# Designing a minibinder for an Arc family DNA-binding protein

The target is an Arc family DNA-binding protein: MPPTIPAMNDRHQTKPYPLRVDGELRQRLEDAAKSAGRSLNSEISDRLERSFFDNSFSYLMDNRISEYERLREKSQSILKLMNELQSEAHEMRDTTSPAELKQIELIQQELSFLHQERSLIYKLLETISDGFNTVLNLGYSENVIVPLPGHDETPTPHSGGSSKNRKVK

The starting minibinder is: MTQKEFNDRAFVLWQDVLAEARAQGLELSARQMRSIFYDVYFDLRNALAAGEPEPPEESRRRVIERARR

Here is the predicted structure of the unmutated complex.
């Protein structure tokens, strides 16, 4: 079911709801809004909307985030190692020593393996990134978050082939 | 803009904010990264509703400061 309030660009069309907030809470909200660089109404609205995230939906988000960041950090570590190996091979590039020629060969084999490993990690990261849309769409269907005002589906300019991973379910 | 296009932009902006936080020396838990994502998501939505292409640069600092708590 879509959100109960339709997305609108014109705020004076939205019926206000009176809310009493005691002075101490009011001050804390005013301070938070000032720190965030937005109006008090925006700060309160964001906090209320966010409160619907903090349940089992939040657990799903945390799992996706942790998995994504672990893989990203692994990719960064591999890149660092690849750069170190590349520098080592480059320092020996003019060698005629049989021992150093063998070492360069082993370095090139390791770089090839590391490149393949990073390529696989990037494919996994892409899959997890697509999964964020799935989790967010679940949030919309559970009335946890409100869709963008005035936005509906627009045709994607991409060919149908580039979007086929959406069809897997 | 489609919802997917918005979500993709929010994801990219989130990664930029995380990179800035790490440059400042922060080590972020998954909960902190999620909190940053929601702040970024709502800041981008509010910016677009106001006709801006993205949140102002100061938003990143304020999002990071909020996440420190």
């Amino acid at each position: 079911m879509p959100p109960t309030i339709p997305a609108m660009n014109d705020r004076h069309q939205t019926k206000p709801y009176p809310l009493r907030v005691d002075g101490e809470l009011r001050q804390r909200l005013e301070d938070a809004a000032k720190s965030a660089g937005r109006s008090l109404n925006s700060e309160i609205s964001d906090r209320l909307e966010r409160s619907f995230f903090d349940n089992s939906f939040s657990y799903l988000m945390d799992n996706r985030i942790s998995e994504y960041e672990r893989l990203r950090e692994k990719s960064q570590s591999i890149l660092k190692l690849m750069n170190e190996l590349q520098s080592e091979a480059h320092e020996m590039r003019d060698t005629t020593s049989p021992a150093e020629l063998k070492q360069i060969e082993l370095i090139q084999q390791e770089l090839s393996f590391l490149h393949q490993e990073r390529s696989l990690i990037y494919k996994l990261l892409e899959t997890i990134s697509d999964g964020f849309n799935t989790v967010l769409n679940l949030g919309y269907s559970e009335n946890v978050i409100v869709p963008l005002p005035g936005h509906d589906e627009t045709p994607t300019p991409h060919s149908g082939g580039s979007s086929k991973n959406r069809k897997v379910k | 803009m489609t919802q997917k296009e918005f979500n993709d932009r929010a994801f990219v902006l989130w990664q930029d904010v995380l990179a800035e936080a790490r440059a400042q020396g922060l080590e972020l838990s998954a909960r902190q990264m999620r909190s940053i994502f929601y702040d970024v998501y709502f800041d981008l939505r509010n910016a677009l509703a106001a006709g801006e292409p993205e949140p102002p640069e100061e938003s990143r600092r304020r999002v990071i400061e909020r996440a420190r708590r």

All structures and outcomes here are computed, not measured, with each effect drawn from a comparison of predicted interfaces.

## The binder's helices and chain ends

Which way does binding move with the binder mutations R34H+R69H? It is predicted to move downward from the parent, meaning the best design so far, here the starting sequence. R34 in helix 2 and R69 at the chain's end each trade a long, positive side chain for a shorter, mostly neutral ring. Neither design can be placed reliably on the target, so contacts cannot explain the decline.

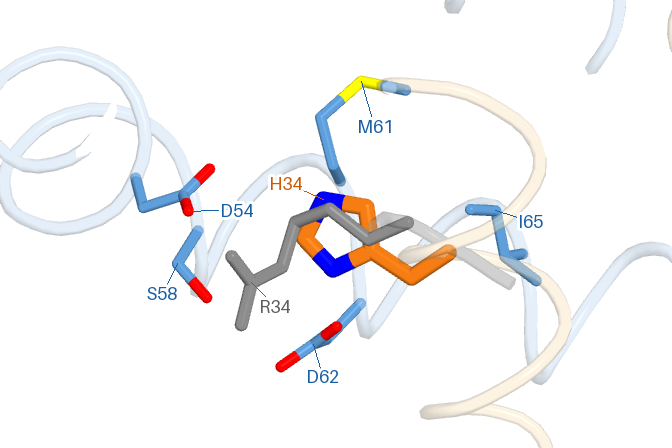
R34H is shown with the old side chain in gray, the new one in orange, and target residues D54, S58, M61, D62 and I65 in blue. Dashes in these pictures mark polar contacts in a single prediction; the text goes by what most predictions agree on, which may be fewer bonds.

Is R34E+R45F an upgrade over the parent? No, it is a predicted downgrade. Both mutations remove positive charge from helix 2, one reversing it and the other substituting an aromatic ring. Charge may matter on this helix, but the binding geometry is uncertain and the two effects cannot be separated.

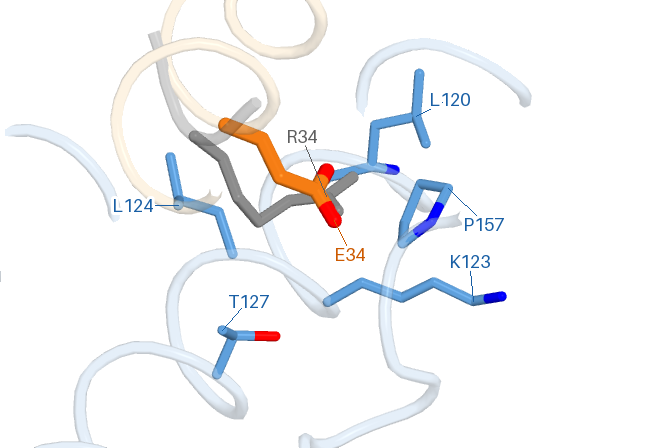
R34E is shown with the old binder laid onto the new pose, alongside target residues L120, K123, L124, T127 and P157.

How does R22Y+F37K affect the thermodynamic favorability of binding? The computed favorability goes down. Helix 1 exchanges a charge for a ring at position 22, while helix 2 does the opposite at 37. Lysine would be costly to bury in place of phenylalanine, though without a dependable model of the complex that is only a guess.

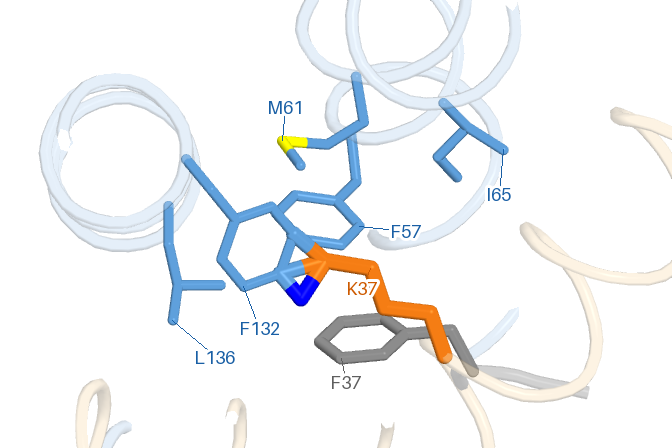
F37K is shown with target residues F57, M61, I65, F132 and L136.

Is S59A likely to strengthen binding? No, it is predicted to be about neutral. The mutation removes a hydroxyl from helix 3 and leaves a small side chain that suits helices. The binder's placement remains unresolved, and the parent keeps its serine.

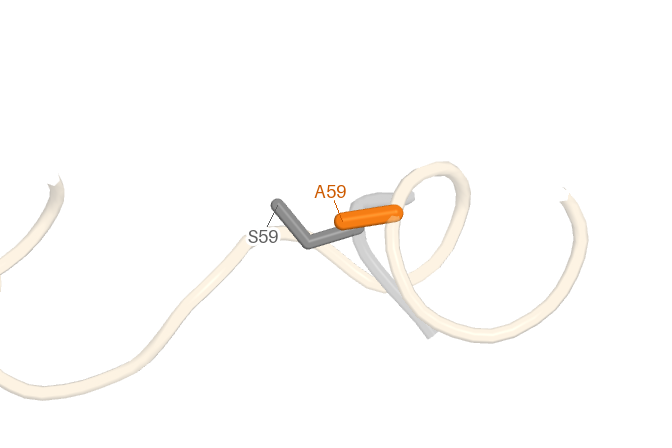
S59A is shown with no target residue close enough to be drawn.

Does the Q3E+R34N variant lose affinity for the target? Yes, predicted affinity is lost. An acid appears at the start of helix 1, and a short, neutral amide replaces arginine in helix 2. Both make the binder more negative, but there are no trustworthy contacts to link that shift to the result.

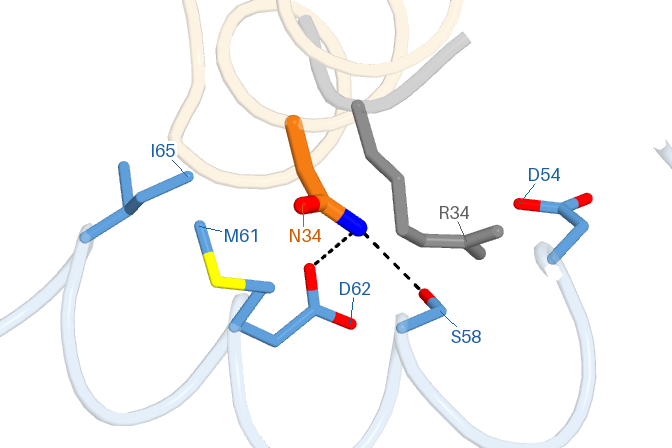
R34N is shown with target residues D54, S58, M61, D62 and I65.

Can T2P out-bind the parent? No, the two roughly tie in the prediction. Proline restricts the backbone in the loop before helix 1, where it only grazes target H151. So light a contact probably adds little, and the mutation is not kept.

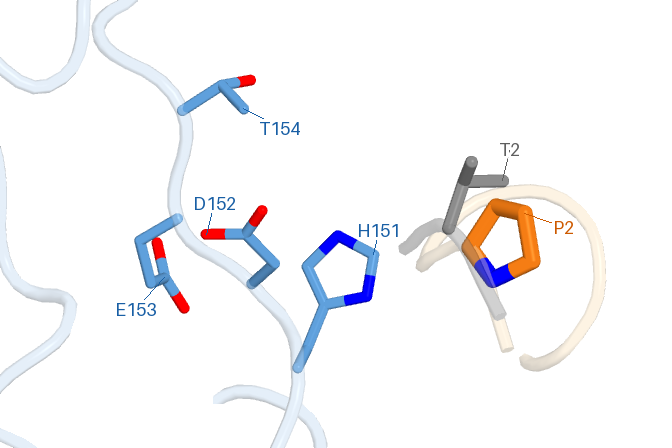
T2P is shown with target residues H151, D152, E153 and T154.

In which direction does R22M+R66Q shift binding? Downward, according to the prediction. Arginines in helices 1 and 3 give way to neutral, flexible side chains that cannot form salt bridges. With no settled binding geometry, it is unclear whether any such bridge is lost.

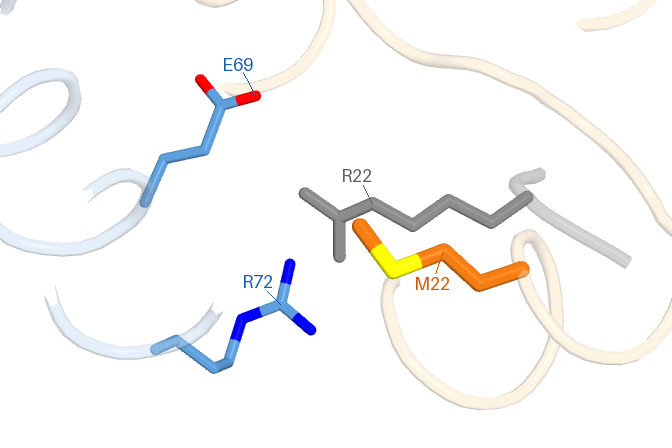
R22M is shown with target residues E69 and R72.

Does T2V+R22L improve on the parent? No, modelled binding is worse. Valine removes the hydroxyl at position 2 in the opening loop, and leucine removes a charge from helix 1. Tyrosine, methionine and leucine at binder position 22 all appear in poorer variants, which hints at a role for arginine, although each comes with a second mutation.

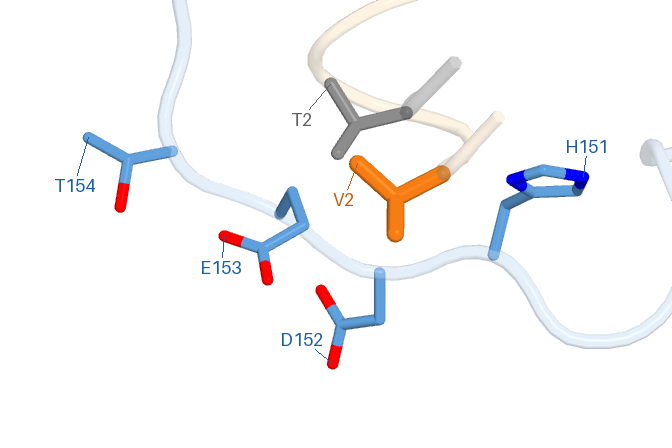
T2V is shown with target residues H151, D152, E153 and T154.

What does Q3S+E65I do to the favorability of binding? It lowers it in the prediction. Serine shortens a polar side chain in helix 1, while isoleucine replaces an acid in helix 3 with a branched hydrocarbon. The complex is too uncertain to offer an explanation.

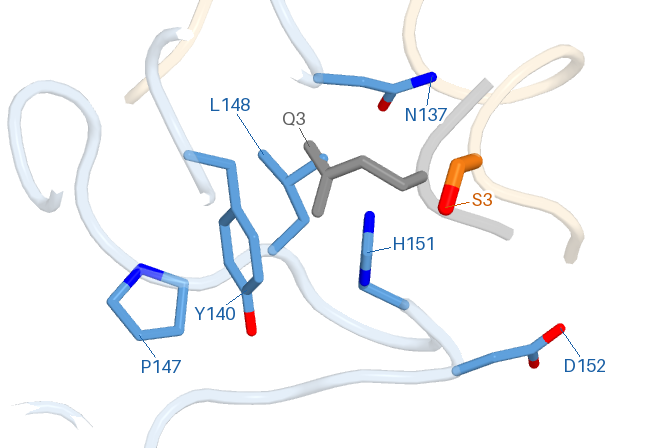
Q3S is shown with target residues N137, Y140, P147, L148, H151 and D152.

Is R34I alone likely to strengthen binding? No, it is expected to weaken it. There are still no reliable contacts to read, but this variant isolates position 34 in helix 2. Together with the histidine, glutamate and asparagine variants, it suggests that arginine's charge or reach is useful there.

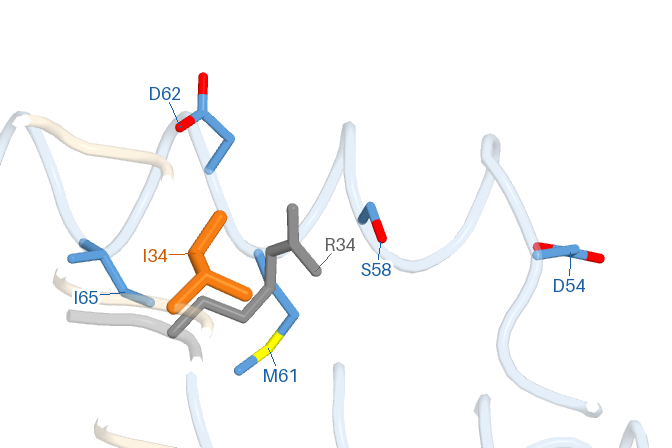
R34I is shown with target residues D54, S58, M61, D62 and I65.

## Aromatic positions in helices 1 and 2

Does F6K+F37M cost the binder affinity? Yes, computed affinity falls. Helix 1 loses a phenylalanine to a charged residue, and helix 2 loses one to a flexible hydrophobic residue. The rings may supply useful packing surface, but neither design docks convincingly enough to show it. The starting sequence remains the parent.

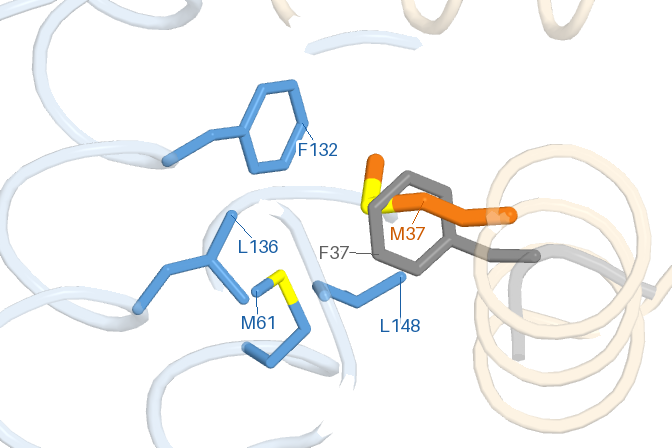
F37M is shown with target residues M61, F132, L136 and L148.

Can Y38F out-bind the parent? Yes, and by a large predicted margin. Where the parent has no reliable placement, the variant settles with F38 of helix 2 against target F53, F57, M61, L136 and I145. These hydrophobic neighbors suit a plain ring, and in this arrangement dropping the hydroxyl plausibly avoids burying a polar group without a partner. Y38F becomes the parent.

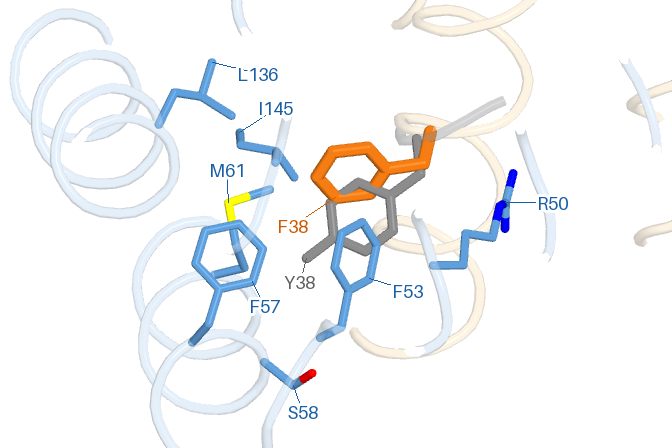
Y38F is shown with target residues R50, F53, F57, S58, M61, L136 and I145.

## The polar edges of the interface

Which way does K4R+N46H move binding? Upward: predicted binding improves. In helix 1, K4 only brushes target N133, whereas R4 rests against it and forms a salt bridge with target D130. In helix 2, N46 skims target R38, S42 and D46, whereas H46 packs against S42 and D46 and hydrogen-bonds to the latter.

Elsewhere, binder W14 gains packing and Q15 a hydrogen bond with target Y68, while binder N7 stops packing against target Y140. Both new side chains seem better able to reach an acidic partner, so neither can take sole credit. The pair is carried forward.

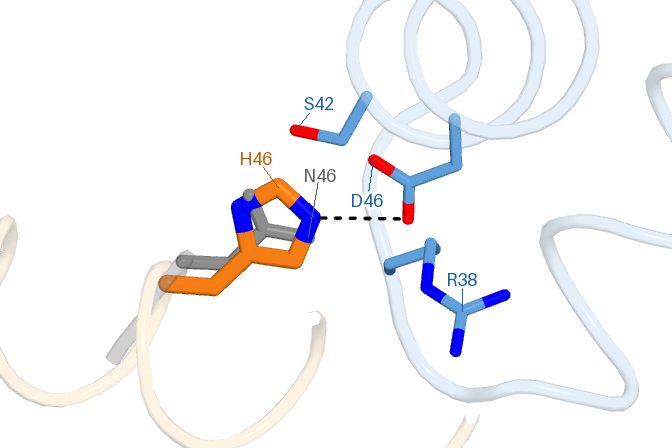
N46H is shown with target residues R38, S42 and D46.

## The middle of helix 1

Is F11M+L18I an upgrade over this parent? No, it is a large predicted downgrade. Binder F11 lies against target Y68, I128, S129 and F132, but M11 reaches only S129 and F132. Binder L18 lightly touches target Y68 and E69, while I18 makes no lasting contact.

Binder F37 also loses its packing against target F132. A slender methionine probably cannot fill the space that a ring covers, although isoleucine, which suits helices less well than leucine, may share the blame.

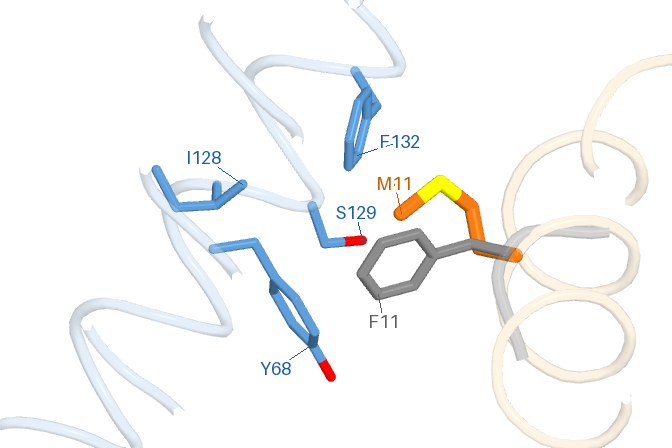
F11M is shown with target residues Y68, I128, S129 and F132.

## Along helices 2 and 3

How does A30T+F38Y affect the favorability of binding? The predicted favorability goes up. In helix 2, T30 keeps alanine's contact with target D62 and adds target I65. The restored Y38 stays against target F53 but leaves F57, M61, L136 and I145 for R50 and D54, hydrogen-bonding to D54.

Nearby, binder R34 gains a salt bridge with target D54, binder S35 a hydrogen bond to target R50, and binder Y41 packing against target L136. The binder gives up R34's hydrogen bond to target S58, H46's packing against target S42 and R62's against target G37.

Removing this same hydroxyl helps in the starting sequence, so its value appears to depend on context: here it finds a polar partner. T30 could also account for the gain, since neither mutation is tested alone in this parent. Both are kept.

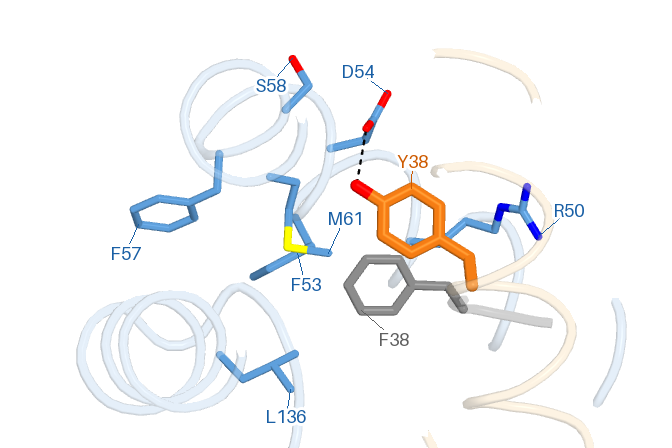
F38Y is shown with target residues R50, F53, D54, F57, S58, M61 and L136.

Does the R45N+R62N variant lose affinity? Yes, predicted affinity drops sharply. R45 in helix 2 forms salt bridges with target D46 and E49, hydrogen-bonds to the backbone of target V146 and lies against target L148. N45 retains only the L148 contact. R62 in helix 3 packs against target S35 and A36 and bonds to the backbone of that serine, whereas N62 hardly reaches either.

Binder Y38 also loses its hydrogen bond to target D54, and binder Y41 its packing against target I145. Asparagine probably lacks the length and charge these sites call for, though the share of each mutation is unknown.

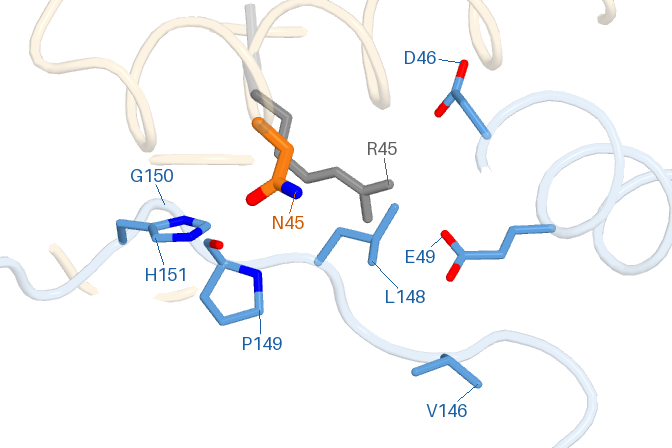
R45N is shown with target residues D46, E49, V146, L148, P149, G150 and H151.

Can Y38Q out-bind the parent? No, it is predicted to fall far short. Glutamine keeps the hydrogen bond to target D54 and the contact with target F53, and even adds a hydrogen bond to target R50. However, it loses tyrosine's packing against R50 and D54.

Helix 1 loosens too: binder D8 loses its hydrogen bond to target S129, and binder F11 and W14 their packing against target I128 and Y68, respectively. Since phenylalanine and tyrosine each appear in an improved design, the ring they share seems to matter more than extra hydrogen bonding.

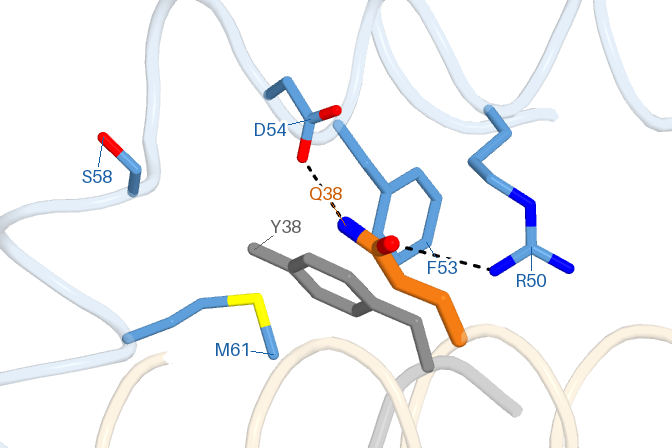
Y38Q is shown with target residues R50, F53, D54, S58 and M61.

## Around target Y68 and E69

In which direction does F11Y+M33Q take binding? Steeply downward, in the prediction. Y11 in helix 1 hydrogen-bonds to target S129 and still packs against S129 and F132, but loses target Y68 and I128. Q33 in helix 2 keeps methionine's contacts with target I65 and E69 and adds a hydrogen bond to E69.

Elsewhere, binder Y38 gains a hydrogen bond to target S58 and binder F42 meets target F53, while binder R66 comes close to the like charge of target R38. Binder R4 loses its salt bridge with target D130, binder D8 its bond to target S129, and binder W14 its packing against target Y68. The new polar bonds apparently do not make up for a poorly seated helix 1, though either mutation could be responsible.

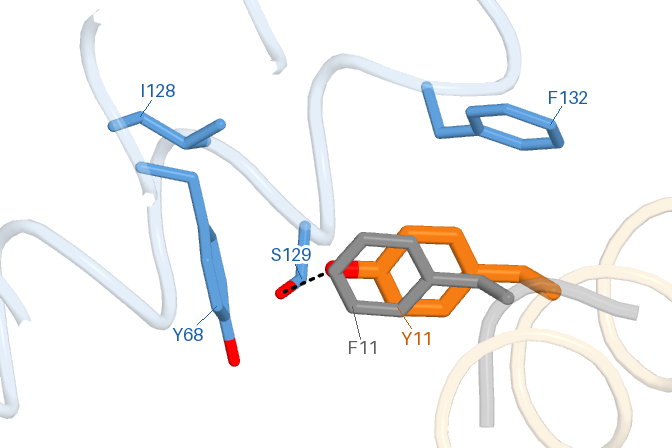
F11Y is shown with target residues Y68, I128, S129 and F132.

## The interface as a whole

The best design overall carries K4R+A30T+N46H, with position 38 back at its original tyrosine. It has a confidently modelled interface and far better predicted binding than the start.

Its sequence is: MTQREFNDRAFVLWQDVLAEARAQGLELSTRQMRSIFYDVYFDLRHALAAGEPEPPEESRRRVIERARR

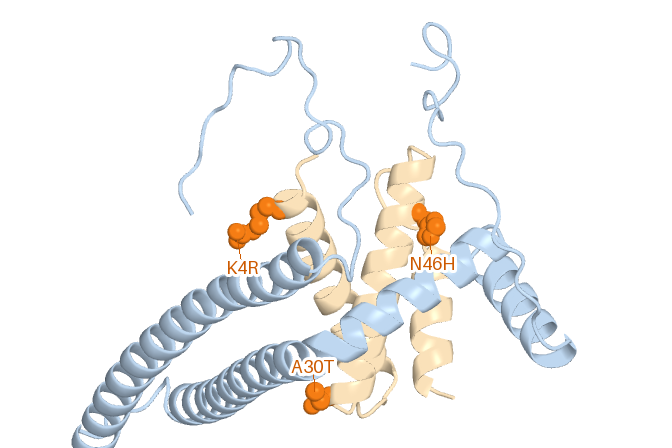
The whole final complex is shown with the target in pale blue, the binder in pale orange and the side chains that differ from the start as orange spheres.

The predictions favor an aromatic core spread over binder helices 1 and 2. Phenylalanine suits position 11, against target Y68, I128 and F132, with binder W14 beside it. Binder F37 covers target M61, F132 and L136, and binder Y41 meets target L136 and I145. Position 38 is best served by a ring against target F53, with tyrosine fitting when its hydroxyl can reach target D54.

Around that core, they favor long, positive side chains facing the target's acids: binder R34 at target D54 and D62, R45 at target D46 and E49, R4 at target D130, and R22 at target E69. Binder R62 uses similar reach to meet the target's backbone. Binder T30, against target D62 and I65, and H46, which ends up against target R38, belong to the favored combination, though neither is tested alone.

The predictions disfavor replacing R34 or exchanging the ring at 38 for a flexible amide. On the evidence of paired mutations, they also discourage removing the other interface arginines, replacing F11 or F37, and making position 33 polar. Against this target, they favor preserving packing and salt bridges over adding hydrogen bonds at their expense.